Biochemist: The site is a helical surface that mixes acidic and basic side chains with leucines. How can a nanobody cover the greasy parts while satisfying the charges beside them? The target is a bacterial polymerase nucleotidyl transferase domain-containing protein.

Target sequence: MIDEIALHREELRDLCRRYHVLRLDLIGSAARDDFDPERSDVDFLVEFDRAHPEAMKFQTYLGLKESLEKLLGRSVDLVEESAVVNPYLKAEFERSRVGLFEA

Starting nanobody, numbered sequentially along the chain: EVQLVESGGGLVQPGGSLRLSCTTSTSFSSFLVLGWYRQAPGKQRELVASILRTGLTFYADSMKGRFTISRDNARNTVFLEMNNLTTEDTAVYYCNARRLVRGSRYEEYWGQGTQVTVSS

In silico complex, binder last:
């Protein structure tokens, strides 16, 4: 899965800039070696730039999610980093995250 | 061996239009992404537009609907139609093709570039 995503690196970079993303990481099974291309969603961890008023709108979140789905041809889960409060889940994300974009 | 050959560059006045073409020696069906990039003097190469094998297109925000990417699979040719050109569009434009190969690797190919100059 990581190589398929790297193939789209430039389009990902453009989307992240358009949607005011500070950081985008691949998480979950797509970041590990247990990805099932037939059944798995692609999970991303996103941090938006709160300095931009557009970055905090739901339409920005939805637009990014839908754009990533179109780019990859797969369902996408987009998790905002600020919404992750469970310390065990945070620790798992830190172990498995693969950096894709950082502004 | 994959070769990308660009044409259609040149000198144009502000407000003018150009159509770039890129032809490949290999069927486009083997590529997941075809695209156009540009590099102005002193700047990094940047995405202009790309088109997926599915037909989905992407455009950099700075194009503001002025550019259109399209492809002709029968001729193995990808086009960039550029309208309402400004001096800021002056750059070398590169054709790019990307595919996934077995062994979880991707291959990326670049053309030689074609110069677009927008000047009064």
């Amino acid at each position: 899965m990581i190589d398929e995503i790297a193939l789209h690196r430039e389009e990902l970079r453009d989307l992240c800039r358009r949607y005011h993303v500070l950081r985008l990481d691949l998480i979950g099974s797509a970041a590990r070696d247990d990805f099932d291309p037939e059944r798995s969603d692609v999970d991303f961890l996103v941090e938006f730039d709160r300095a931009h008023p557009e970055a905090m709108k739901f339409q920005t979140y939805l637009g990014l999610k839908e754009s990533l789905e179109k780019l990859l041809g797969r369902s996408v889960d987009l998790v905002e980093e600020s919404a992750v409060v469970n310390p065990y889940l945070k620790a798992e994300f830190e172990r498995s995250r693969v950096g894709l974009f950082e502004a | 061996e994959v070769q990308l050959v660009e044409s259609g560059g040149g000198l144009v006045q502000p407000g003018g239009s150009l159509r770039l073409s890129c032809t490949t020696s290999t069927s486009f069906s083997s590529f997941l992404v075809l695209g156009w990039y540009r590099q102005a003097p002193g700047k990094q190469r940047e995405l202009v537009a790309s088109i997926l094998r599915t037909g989905l297109t992407f455009y950099a925000d700075s194009m503001k609907g002025r550019f259109t990417i399209s492809r002709d699979n029968a001729r193995n040719t990808v086009f960039l139609e550029m309208n309402n050109l400004t001096t800021e569009d002056t750059a070398v434009y590169y054709c790019n093709a990307r595919r996934l190969v077995r062994g979880s690797r991707y291959e990326e190919y670049w053309g030689q570039g074609t110069q677009v100059t927008v000047s009064s």

Structural biologist: The structures and binding effects are all computed, so however believable, they remain unmeasured predictions. At the start, the binder's L32, V33, L100 and Y106 gather around target L7. Its S50 and R98 make polar contacts with target E11, its D61 pairs with target R18, and CDR2 reaches target K70 and L71.

Biochemist: What does L32→N in CDR1 do?

Structural biologist: It is predicted to impair binding. L32 rests against target L7, and a polar amide may cover that leucine less well here. The variant has no reliable pose, so its contacts cannot be read.

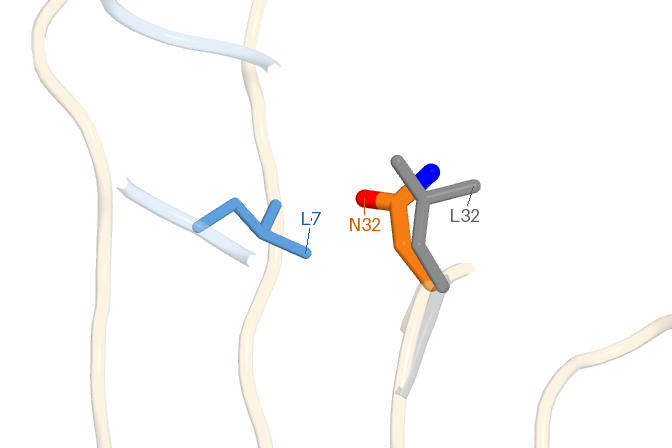
L32→N overlaid on the earlier pose near target L7, with the old side chain gray, the new one orange and target residues blue. Dashes in these pictures mark polar contacts in a single prediction; the text follows the consensus of the predictions, so the two can differ.

Biochemist: And F58→L + L100→I + S104→D?

Structural biologist: Predicted binding is impaired, and the placement becomes uncertain. In the starting design, F58 covers target E11, L15 and L71, L100 touches D3 and L7, and S104 grazes D3. Losing the ring or putting an acid beside D3 could hurt, but the effects are inseparable.

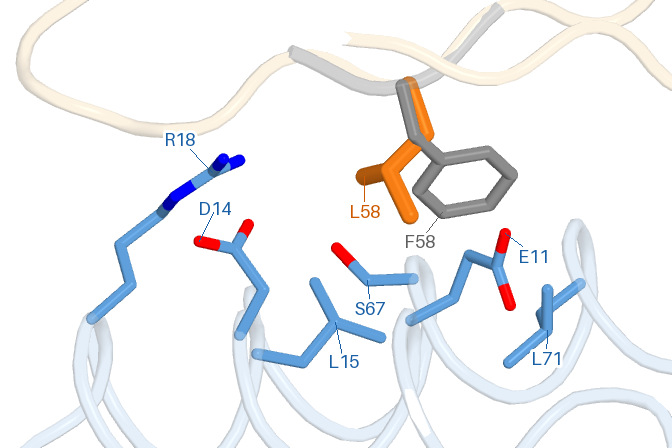
F58→L overlaid on the earlier pose, with target E11, D14, L15, R18, S67 and L71.

Biochemist: What about T54→N in CDR2?

Structural biologist: Binding is predicted to stay about the same. T54 has no consistent contact and asparagine only brushes target K70, suggesting a peripheral position. Binder L52 gains contact with target H8, but the starting sequence remains the working design.

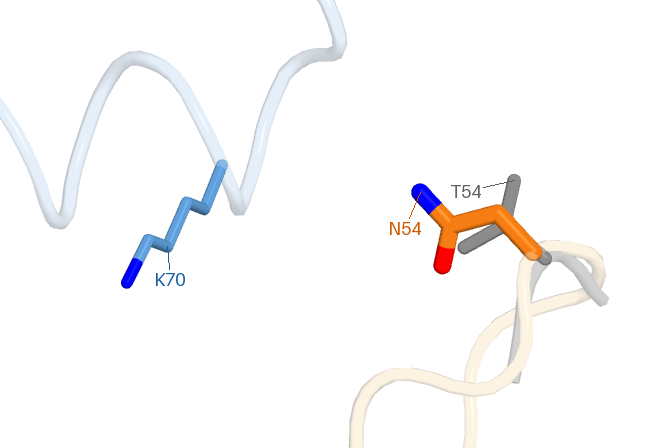
T54→N beside target K70.

Biochemist: How does L32→Y + L52→I + Y59→H fare?

Structural biologist: The combination is predicted to impair binding. The original residues touch target L7, L71 and, through a backbone hydrogen bond, R18, respectively. With no dependable pose for the variant, I cannot say which change matters.

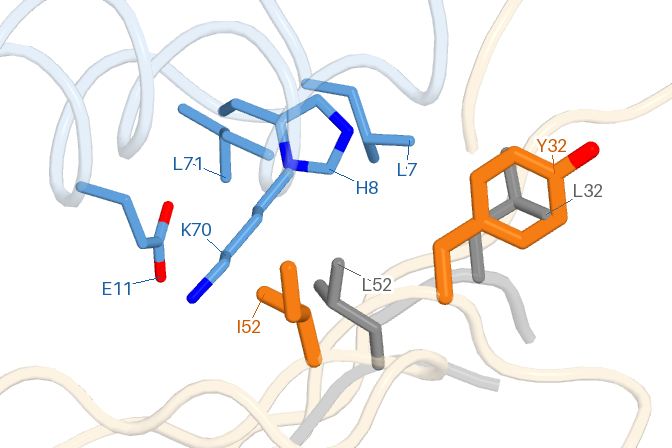
L52→I and L32→Y with target L7, H8, E11, K70 and L71.

Biochemist: What happens with L56→Y?

Structural biologist: It is predicted to improve binding greatly, and becomes the working design. Leucine at this CDR2 position contacts target K70, whereas tyrosine spans K70 and L71. Its broad ring probably suits the lysine's hydrocarbon stem and the neighboring leucine. Binder L52 also gains target H8, and binder D61 adds a backbone hydrogen bond with target D14.

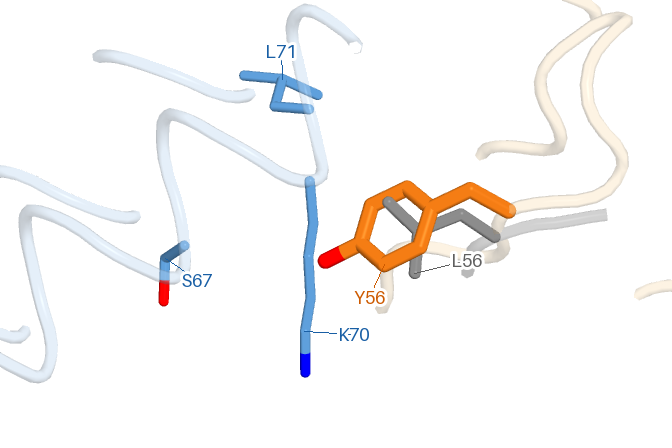
L56→Y with target S67, K70 and L71.

Biochemist: From there, L32→M + Y56→V + Y59→W?

Structural biologist: That is predicted to impair binding severely. M32 still touches target L7, and W59 keeps the backbone bond to R18. V56, however, loses L71 and hardly reaches K70. Binder D61 loses its bond to target D14, though S104 gains packing on D3. The short valine is the likeliest cause, but it is not isolated.

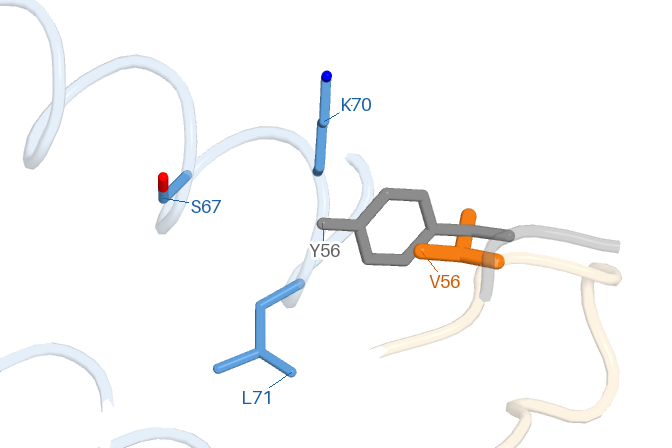
Y56→V with target S67, K70 and L71.

Biochemist: What of F31→L + L32→N + Y106→I?

Structural biologist: Together they are predicted to improve binding, and all three enter the working design. Neither residue at 31 holds a contact, and N32 still meets target L7. In CDR3, I106 trades tyrosine's hydrogen bond to target R9 for packing on A6, while keeping L7. Binder S104 now packs against and hydrogen-bonds to target D3, although R98 loses packing on L7 and L100 loses E4.

A compact hydrophobe may fit well beside A6 and L7, but no mutation earns individual credit. L32→N alone is unfavorable in the starting design, so either its effect depends on context or the others outweigh it.

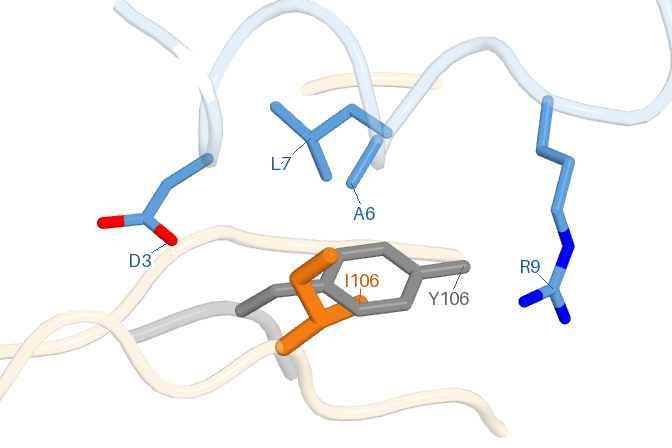
Y106→I with target D3, A6, L7 and R9.

Biochemist: And F58→S + L100→F + S104→R?

Structural biologist: Predicted binding is badly impaired, with no trustworthy pose. In the working design, F58 lies across target E11, D14 and L15, while L100 and S104 meet D3. Serine cannot match the ring's coverage, and the larger CDR3 residues may crowd D3 despite arginine's complementary charge.

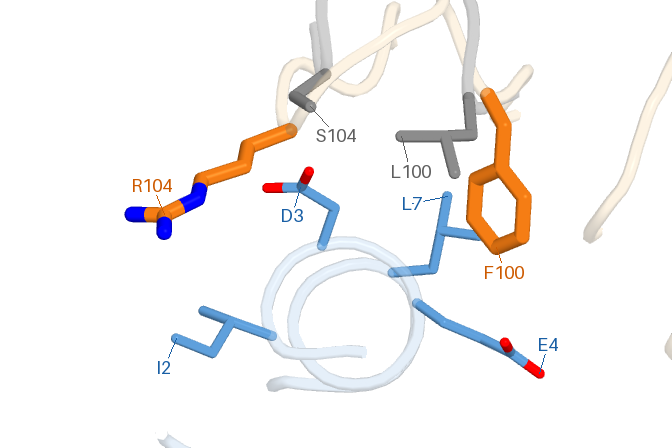
S104→R and L100→F overlaid on the earlier pose, with target I2, D3, E4 and L7.

Biochemist: How about L31→F + T54→N + R105→I?

Structural biologist: The prediction is essentially unchanged, so the working design stays. None of these positions holds a steady contact before or after. Binder S104 loses its contacts with target D3, which suggests they are dispensable.

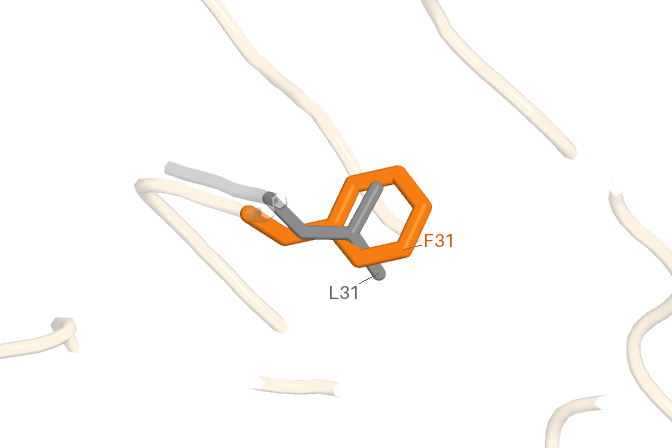
L31→F, with no target residue near enough to draw.

Biochemist: What does L52→D + Y56→R + L100→W do?

Structural biologist: It is predicted to impair binding sharply. D52 scarcely reaches target H8, where leucine packs, and R56 leaves K70 and L71 for G73. W100 adds L7 to its D3 contact, but binder S50 and S104 lose packing on target E11 and D3. Replacing two uncharged CDR2 contacts with charges plausibly outweighs anything tryptophan offers.

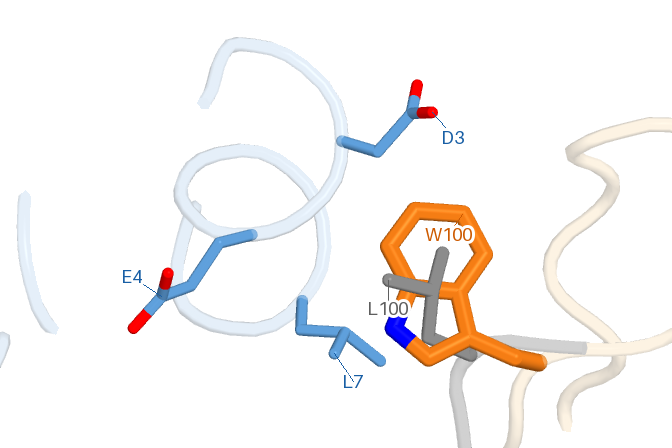
L100→W with target D3, E4 and L7.

Biochemist: And L52→M alone?

Structural biologist: Predicted binding is about level, and leucine stays. Methionine keeps target H8 and also reaches E11 and L71, while binder S50 loses packing on E11. Either sizeable hydrophobe seems adequate, and extra contacts need not bring a gain.

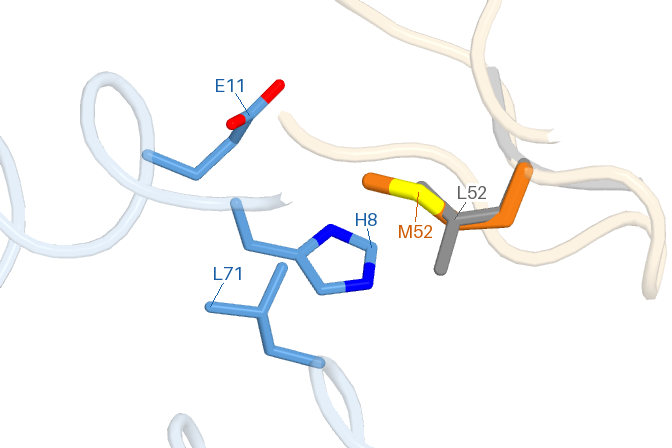
L52→M with target H8, E11 and L71.

Biochemist: What about S50→A + Y59→F + R98→L?

Structural biologist: They are predicted to impair binding heavily, and the nanobody adopts a different pose. S50's hydrogen bond and R98's salt bridge to target E11 disappear, as does R98's bond to the L7 backbone. A50 now meets target L7, L98 meets A6 and R9, and F59 lacks the backbone bond to R18. Removing both polar partners of E11 probably unseats the binder, though the mutations are not separated.

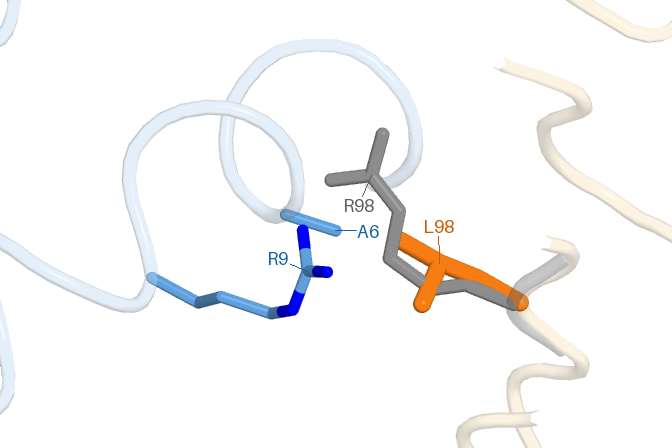
R98→L with target A6 and R9, the old binder overlaid on the new pose.

Biochemist: What happens with Y56→L?

Structural biologist: This reversion is predicted to impair binding greatly. Leucine keeps target K70 but loses L71. Binder D61 loses its bond to target D14, and S50 and S104 lose packing on E11 and D3. A new salt bridge from binder E108 to target R9 does not compensate. This single change supports tyrosine's importance in a second background.

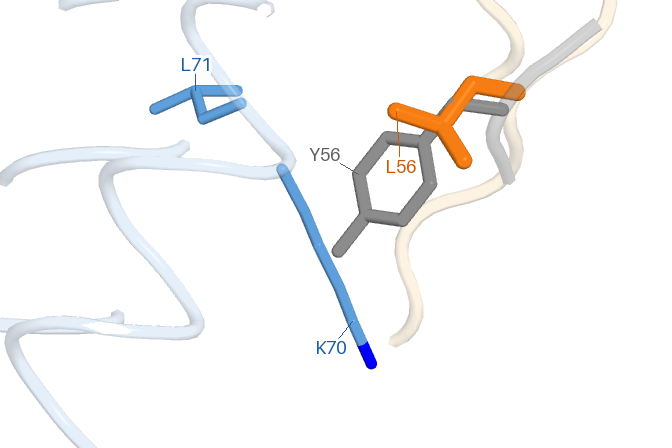
Y56→L with target K70 and L71.

Biochemist: And N32→L + F58→N + S104→R?

Structural biologist: Expected binding is strongly impaired, and no pose is convincing. The replaced residues contact target L7, the patch of E11, D14 and L15, and D3, respectively. Every variant replacing F58 fares poorly, but each also changes S104, so the ring's role remains an inference.

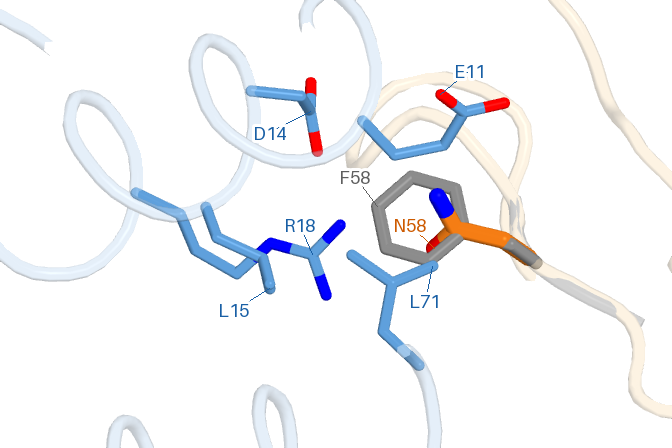
F58→N overlaid on the earlier pose, with target E11, D14, L15, R18 and L71.

Biochemist: How does L52→A fare?

Structural biologist: It is predicted to impair binding. Alanine loses the contact with target H8, and binder S50 and S104 lose packing on E11 and D3. Since methionine is tolerated, this position seems to need enough nonpolar bulk to reach the histidine.

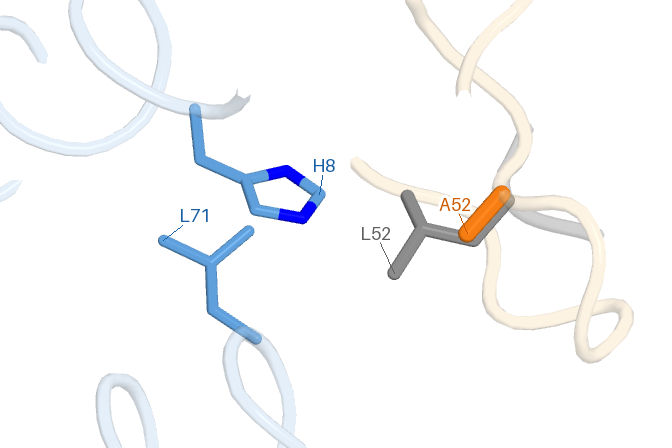
L52→A with target H8 and L71.

Biochemist: And S50→N?

Structural biologist: Predicted binding is impaired. Asparagine still hydrogen-bonds to target E11 but lacks serine's packing against it. Binder R98 regains packing on target L7, while S104 loses it on D3. The small hydroxyl may simply fit better than an amide.

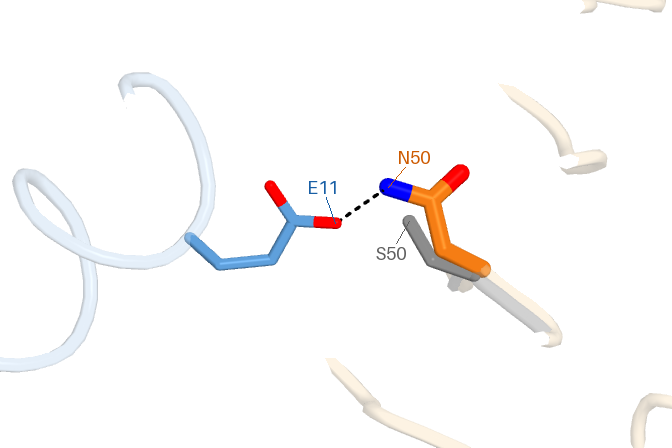
S50→N beside target E11.

Biochemist: Which design is best overall?

Structural biologist: The one carrying F31→L + L32→N + L56→Y + Y106→I. It is predicted to bind far better than the start, with a confidently modelled interface.

Final sequence: EVQLVESGGGLVQPGGSLRLSCTTSTSFSSLNVLGWYRQAPGKQRELVASILRTGYTFYADSMKGRFTISRDNARNTVFLEMNNLTTEDTAVYYCNARRLVRGSRIEEYWGQGTQVTVSS

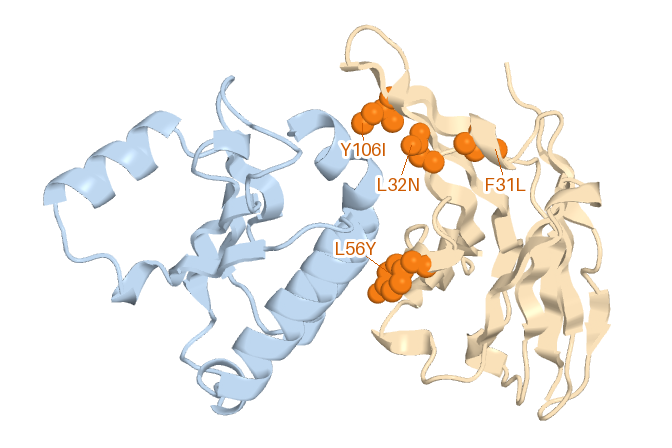
The final complex, with the target pale blue, the binder pale orange and side chains that differ from the start as orange spheres.

Biochemist: So what does this target want from a binder?

Structural biologist: The predictions most clearly favor tyrosine at binder position 56, across target K70 and L71. They also favor leucine or methionine at 52 against H8, and a small serine at 50 bonding to E11. Evidence from combined mutations supports R98 as E11's charged partner, F58 over E11, D14 and L15, and I106 against A6 and L7. Binder D61 pairs with target R18 throughout the leading designs, though it is never varied, and positions 31, 54 and 105 look tolerant.

The predictions argue against shrinking 52 or 56 and against asparagine at 50. Less directly, they disfavor charges at 52, 56 or 104, losing the ring at 58, and stripping target E11 of its polar partners.